# Substitutions in a nanobody against a carboxymuconolactone decarboxylase family protein

The target is a carboxymuconolactone decarboxylase family protein from Actinomycetota.

Target: MSRLRLLEHDEAPLAARTIYAADGTASALKRSLANAPDILETLLPFLGQIFDEGAVDLTTKELVVVRVSRLNACAYCLASHRPIALESGLPEQHVAAICDERPLDLLPDRERTIVEWVDAYVLDPGGISDELVARVLDHLRDDQLVELAVLIGATALLNHYCTAFDIPAGG

Starting nanobody, numbered sequentially along the chain: QVQLQESGGGLVQAGGSLRLSCAASGNPLAFFRMGWYRQAPGKEREFVAAISSKGRTNYADSVKGRFTISRDNAKNTVYLQMNSLKPEDTAVYYCASIFFDYWGQGTQVTVSS

All structures and binding changes here are computed predictions, not laboratory measurements.

1. What does K54R do in CDR2? Prediction: affinity is essentially unchanged, so the starting design remains the reference, the best design so far. Lys54 touches target Gly54, while arginine also hydrogen-bonds to that residue's backbone and reaches target Glu53. Both side chains are long and positive, which may make them interchangeable beside this acidic loop.

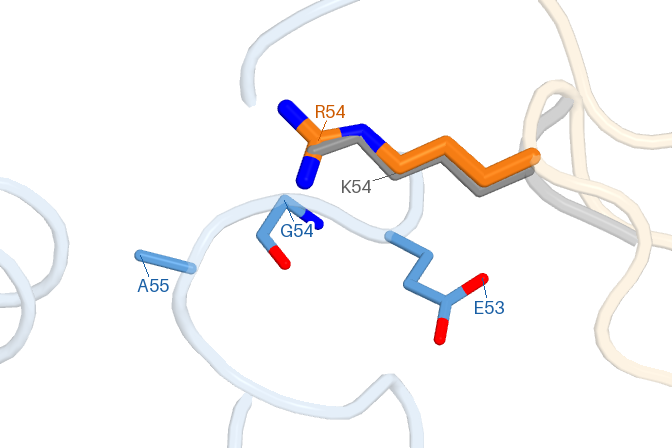
K54R beside target Glu53, Gly54 and Ala55, with the old side chain gray, the new one orange and target residues blue. These views use one predicted model apiece and draw its polar contacts as dashes; the description keeps to bonds found in a majority of the models.

2. How do N27Y and R33K fare in CDR1? Prediction: affinity falls sharply. In the reference, Asn27 hydrogen-bonds to target Thr18, while Arg33 lies against target Leu58 and bonds through its backbone to target Asp52. The variant cannot be placed reliably, so neither the bulkier tyrosine nor the shorter lysine can be singled out.

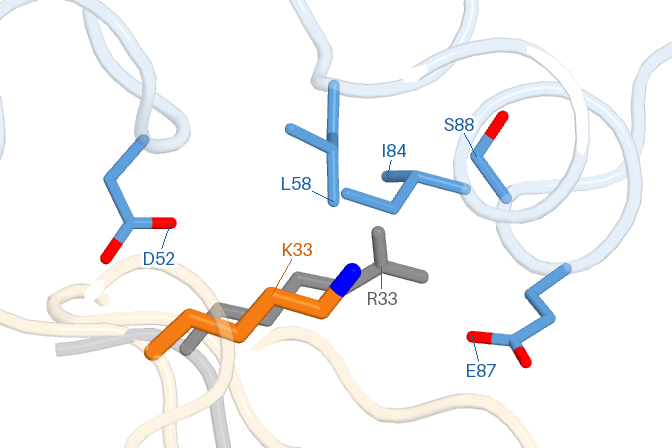
R33K with target Asp52, Leu58 and Ile84.

3. What follows from R56Y in CDR2 with Y102M in CDR3? Prediction: a much weaker binder is expected, with no dependable binding geometry. Arg56 ordinarily touches target Glu53, and Tyr102 rests against target Ile19 and Lys30, hydrogen-bonding to both. Methionine lacks tyrosine's ring and hydroxyl, though losing the positive charge at position 56 could also matter.

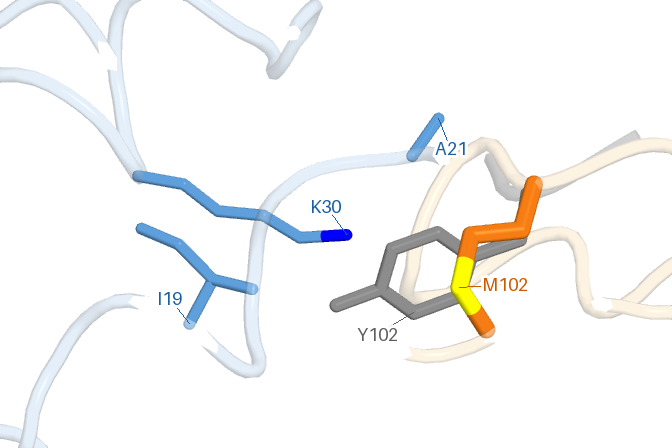
Y102M with target Ile19, Ala21 and Lys30.

4. What happens when L29D puts an acid in CDR1? Prediction: affinity increases, and this variant becomes the reference. Leucine touches Leu44 and Pro45 on a target helix, whereas aspartate keeps only Pro45. Elsewhere, binder Tyr102 gains contact with target Ala21, and binder Arg33 loses its backbone bond to target Asp52. These contacts do not readily explain the gain.

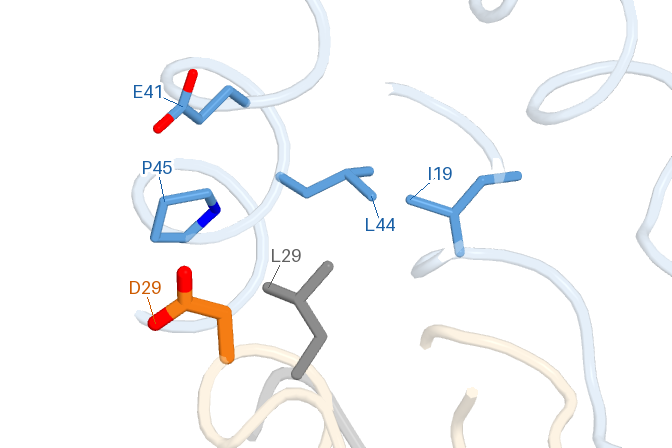
L29D with target Ile19, Glu41, Leu44 and Pro45.

5. How does CDR1 respond to F32Y with R33K? Prediction: the pair is very harmful. Phe32 lies across target Gly48, Gln49 and Asp52, and tyrosine adds a hydroxyl to that ring. The variant's placement is too uncertain to give new contacts. Both variants containing R33K fare badly, which casts suspicion on lysine without isolating it.

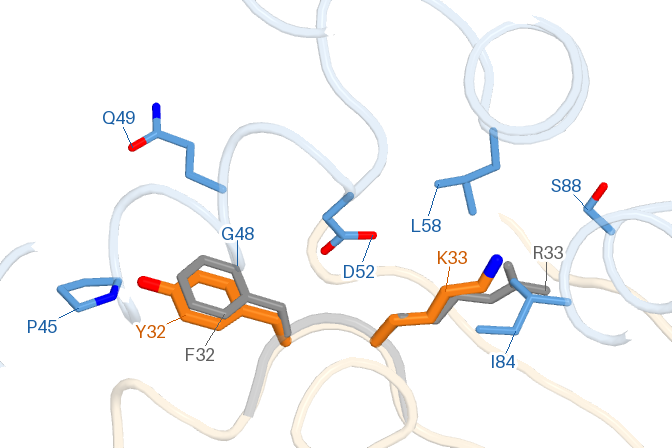
F32Y and R33K laid onto the reference pose, with target Gly48, Gln49, Asp52 and Leu58.

6. What do F100S and Y102I do in CDR3? Prediction: affinity decreases steeply, and no trustworthy complex emerges. In the reference, Phe100 sits against target Leu44 and Gly48, while Tyr102 covers target Ile19, Ala21 and Lys30. Removing both rings probably costs much of this packing, and isoleucine has no side-chain hydrogen bond to offer.

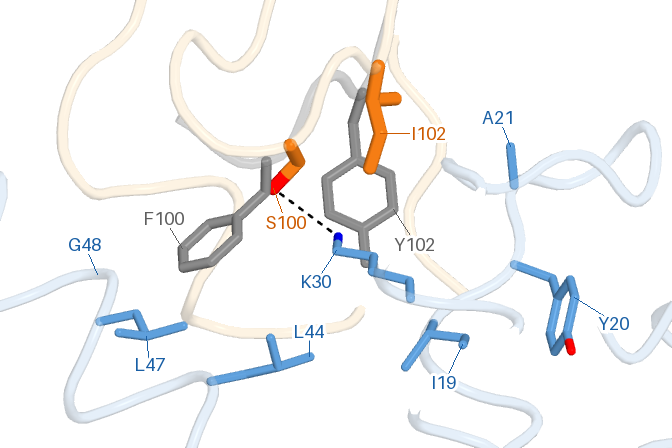
F100S and Y102I with target Ile19, Lys30, Leu44 and Gly48.

7. What about N27P with R33S in CDR1? Prediction: the variant is a far weaker binder. Pro27 rests on target Thr18, which Asn27 only grazes in the reference. Ser33 hydrogen-bonds to target Asp52 but gives up arginine's contact with target Leu58, and binder Asp29 leaves target Pro45. Serine's short reach or proline's constraint on the loop may outweigh the new contacts.

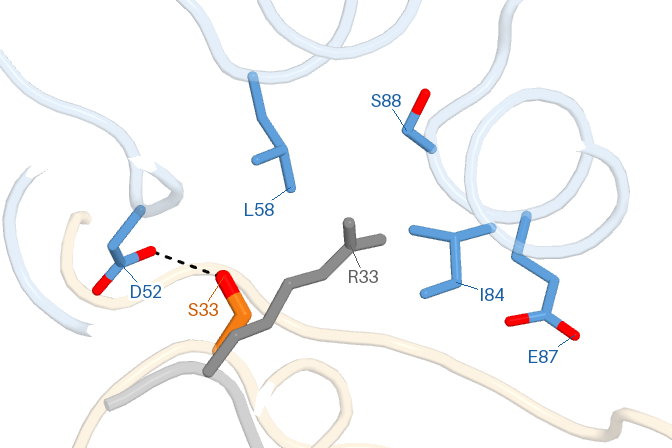
R33S with target Asp52, Leu58 and Ile84.

8. Does the methyl group added by S52T matter in CDR2? Prediction: affinity falls. Threonine keeps serine's hydrogen bond to target Glu53 and adds packing against target Glu53 and Leu58. Nearby, binder Arg56 loses its salt bridge to target Asp57, and binder Asn58 switches its bond from the backbone of target Ser88 to that of Glu87. The branched side chain may nudge the loop unfavorably.

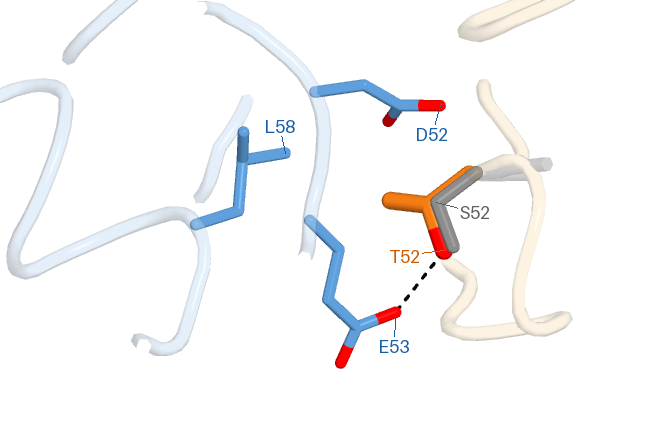
S52T with target Asp52, Glu53 and Leu58.

9. How does S52N compare? Prediction: it is severely harmful. Serine hydrogen-bonds to target Glu53, but with asparagine the nanobody has no reliable placement. Since asparagine is also polar, the site probably depends on the size and geometry of a small hydroxyl side chain.

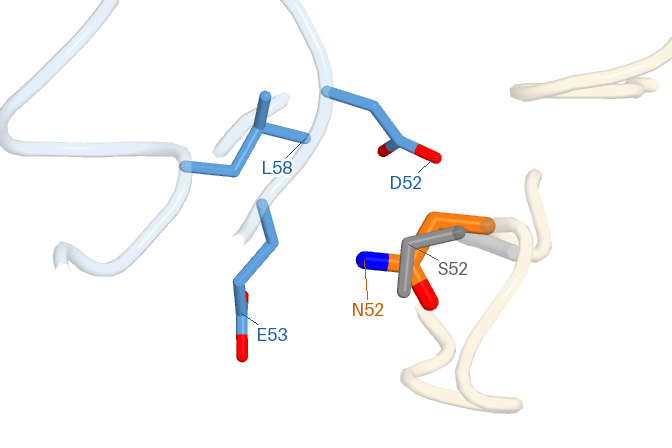
S52N with target Asp52, Glu53 and Leu58.

10. What if D29N accompanies S52T? Prediction: the pair is harmless, and the reference stays. Asn29 touches target Pro45 as aspartate does. Thr52 keeps the bond to target Glu53, this time without touching target Leu58, and binder Arg56 moves its salt bridge from target Asp57 to Glu53. Because S52T alone lowers predicted affinity, D29N appears to compensate.

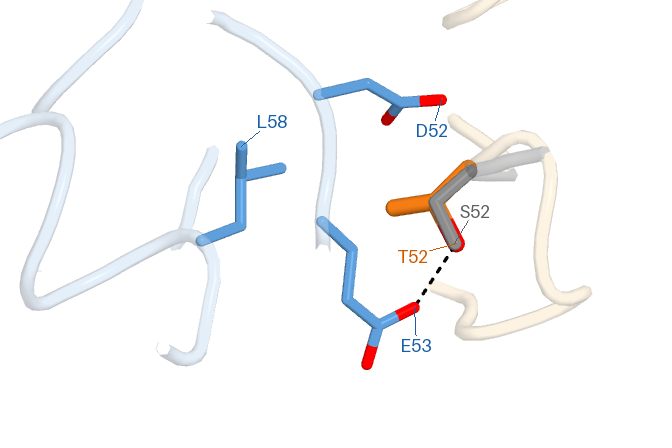
S52T in the paired variant, with target Asp52, Glu53 and Leu58.

11. What comes of N58R in CDR2 with F99N in CDR3? Prediction: affinity decreases. Arg58 preserves asparagine's bond to the backbone of target Ser88 and extends to target Gly89. Phe99 contacts target Phe51, Asp52 and His81, whereas Asn99 only brushes that area. A small polar group plausibly suits this partly aromatic patch poorly, although N58R may contribute.

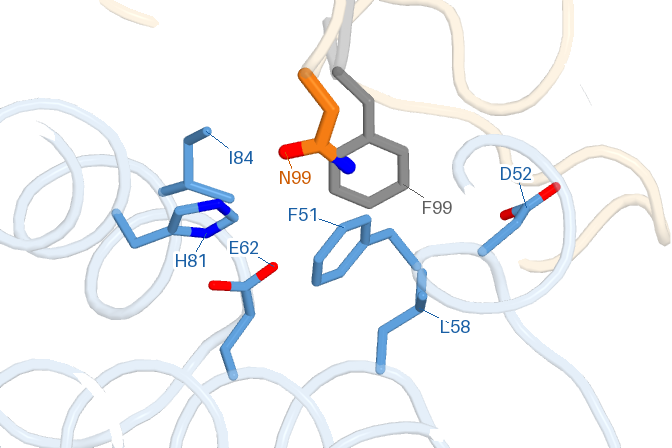
F99N with target Phe51, Glu62, His81 and Ile84.

12. What is the effect of F32T with Y102N? Prediction: a weaker binder is expected. Thr32 retains target Gly48 and Asp52 but loses Gln49. Asn102 lacks tyrosine's bond to the backbone of target Ile19 and scarcely reaches target Ala21 and Lys30. Binder Val2 also loses its backbone pairing with target Tyr20 and Ala22, suggesting that this whole edge loosens.

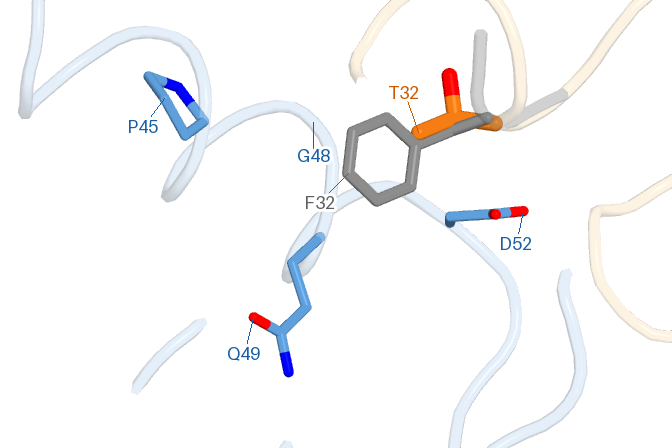
F32T with target Gly48, Gln49 and Asp52.

13. And F32W with Y102V at the same positions? Prediction: affinity drops greatly, leaving the binding geometry unresolved. Tryptophan may crowd the target surface around Gly48 where phenylalanine sits, while valine's side chain cannot hydrogen-bond to target Ile19. Either substitution could be responsible.

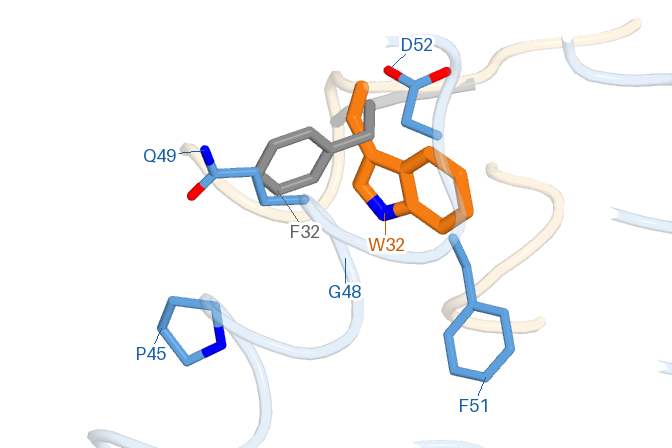
F32W with target Gly48, Gln49, Phe51 and Asp52.

14. What comes of R56S in CDR2 with F99I in CDR3? Prediction: the pair is helpful, and both substitutions join L29D in the reference. Ser56 hydrogen-bonds to target Glu53, replacing arginine's packing there and its salt bridge to target Asp57. Ile99 keeps target Phe51 while releasing Asp52 and His81, so nonpolar contact may suffice without a ring. Binder Arg33 gains a salt bridge to target Glu62, but that also appears in variants predicted to be weaker. Neither substitution can take sole credit.

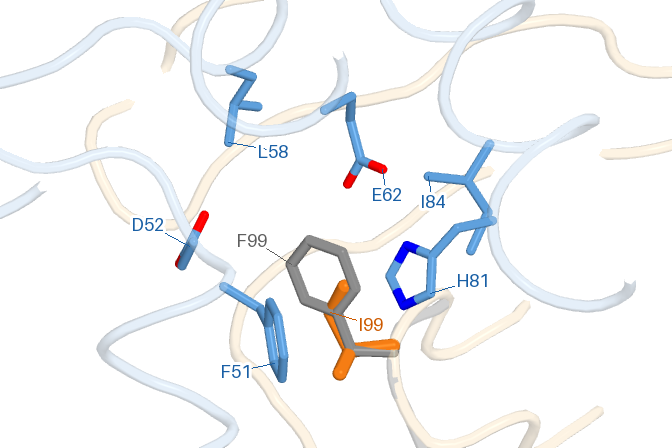
F99I with target Phe51, Asp52, Glu62 and His81.

15. How does N58R fare alongside I98L in CDR3? Prediction: affinity falls a long way. Asn58 bonds to the backbone of target Glu87, whereas arginine bonds to that of Ser88. Ile98 rests against target Ile84, but leucine finds no stable partner. The altered branching may spoil that fit, although N58R also features in an earlier decline.

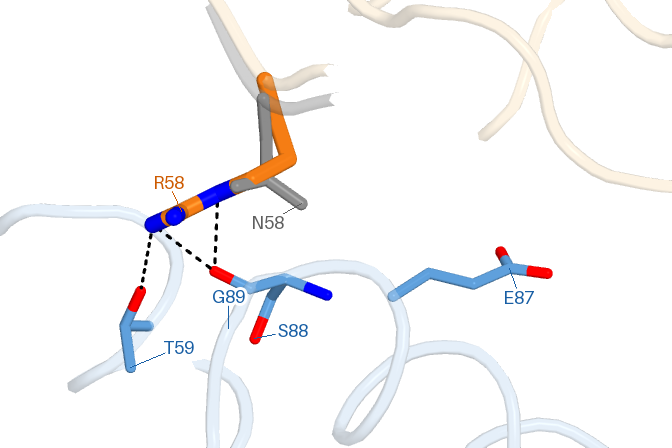
N58R with target Glu87, Ser88 and Gly89.

16. What do R33H and F100R do together? Prediction: they are strongly harmful. His33 still touches target Leu58 but loses the salt bridge to target Glu62. Phe100 lies against target Leu44, Leu47 and Gly48, whereas Arg100 meets target Pro83 and pairs with Glu87. Binder Ile99 also leaves target Phe51. The nanobody seems to shift, perhaps because a charge is ill suited to phenylalanine's nonpolar site.

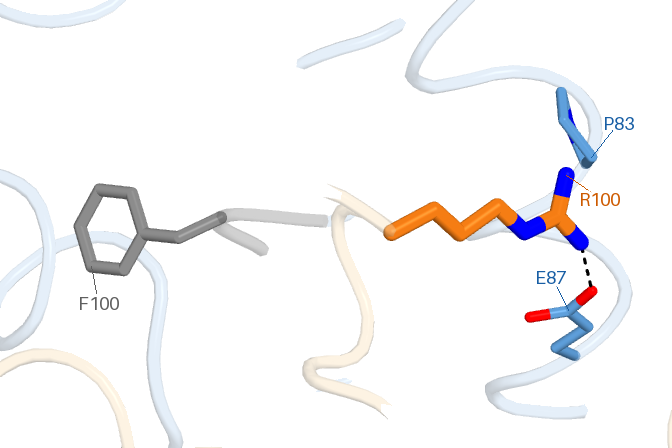
F100R with target Pro83 and Glu87, the old binder laid onto the new pose.

17. How does CDR1 respond to D29F with F32K? Prediction: affinity rises, and the variant becomes the reference. Where aspartate touches only target Pro45, Phe29 also reaches target Ile19 and Leu44, a nonpolar patch suited to its ring. Lys32 keeps target Gly48 and Asp52 but loses Gln49. Its charge may complement that aspartate, although no salt bridge is modelled. Binder Asn27 gains a bond to the backbone of target Thr18. The substitutions' separate contributions are unknown.

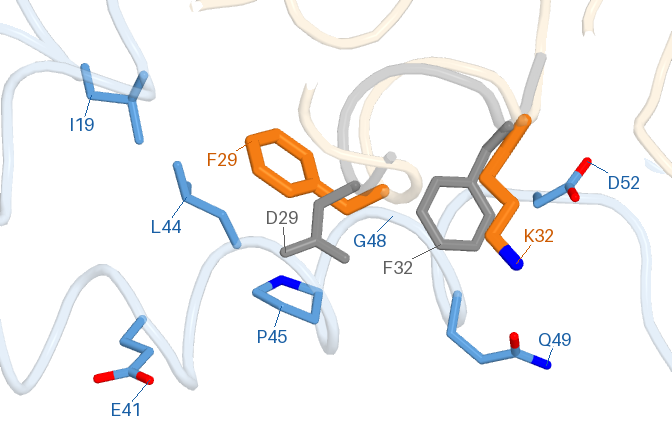
D29F and F32K with target Ile19, Leu44, Pro45, Gly48 and Asp52.

The best design carries L29F, F32K, R56S and F99I relative to the start. It is expected to be a much stronger binder, and its interface is modelled with confidence.

Final nanobody: QVQLQESGGGLVQAGGSLRLSCAASGNPFAFKRMGWYRQAPGKEREFVAAISSKGSTNYADSVKGRFTISRDNAKNTVYLQMNSLKPEDTAVYYCASIIFDYWGQGTQVTVSS

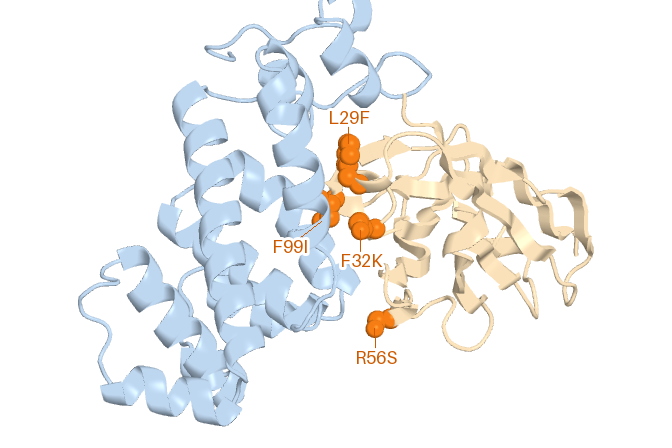
The final complex, with the target pale blue, the binder pale orange and side chains that differ from the start as orange spheres.

For this target, the predictions favor nonpolar side chains against its helices: binder Phe29 on target Ile19, Leu44 and Pro45, binder Ile98 on target Ile84, binder Ile99 on target Phe51, and binder Phe100 on target Leu44, Leu47 and Gly48. Position 29 also accepts aspartate or asparagine. Binder Tyr102 supplies both packing and a hydrogen bond at target Ile19.

Around the target's acidic Asp52, Glu53 and Glu62, they favor a binder with serines at 52 and 56 and long, positive side chains, Lys32 and Arg33. Binder Gln1, Val2, Tyr37 and Ser53 also form hydrogen bonds, but no variant tests them.

The clearest thing to avoid is enlarging binder Ser52, especially to asparagine. Replacing binder Arg33, Asn58, Ile98, Phe100 or Tyr102, or putting asparagine at 99, also accompanies lower predicted affinity, though that evidence comes entirely from paired substitutions.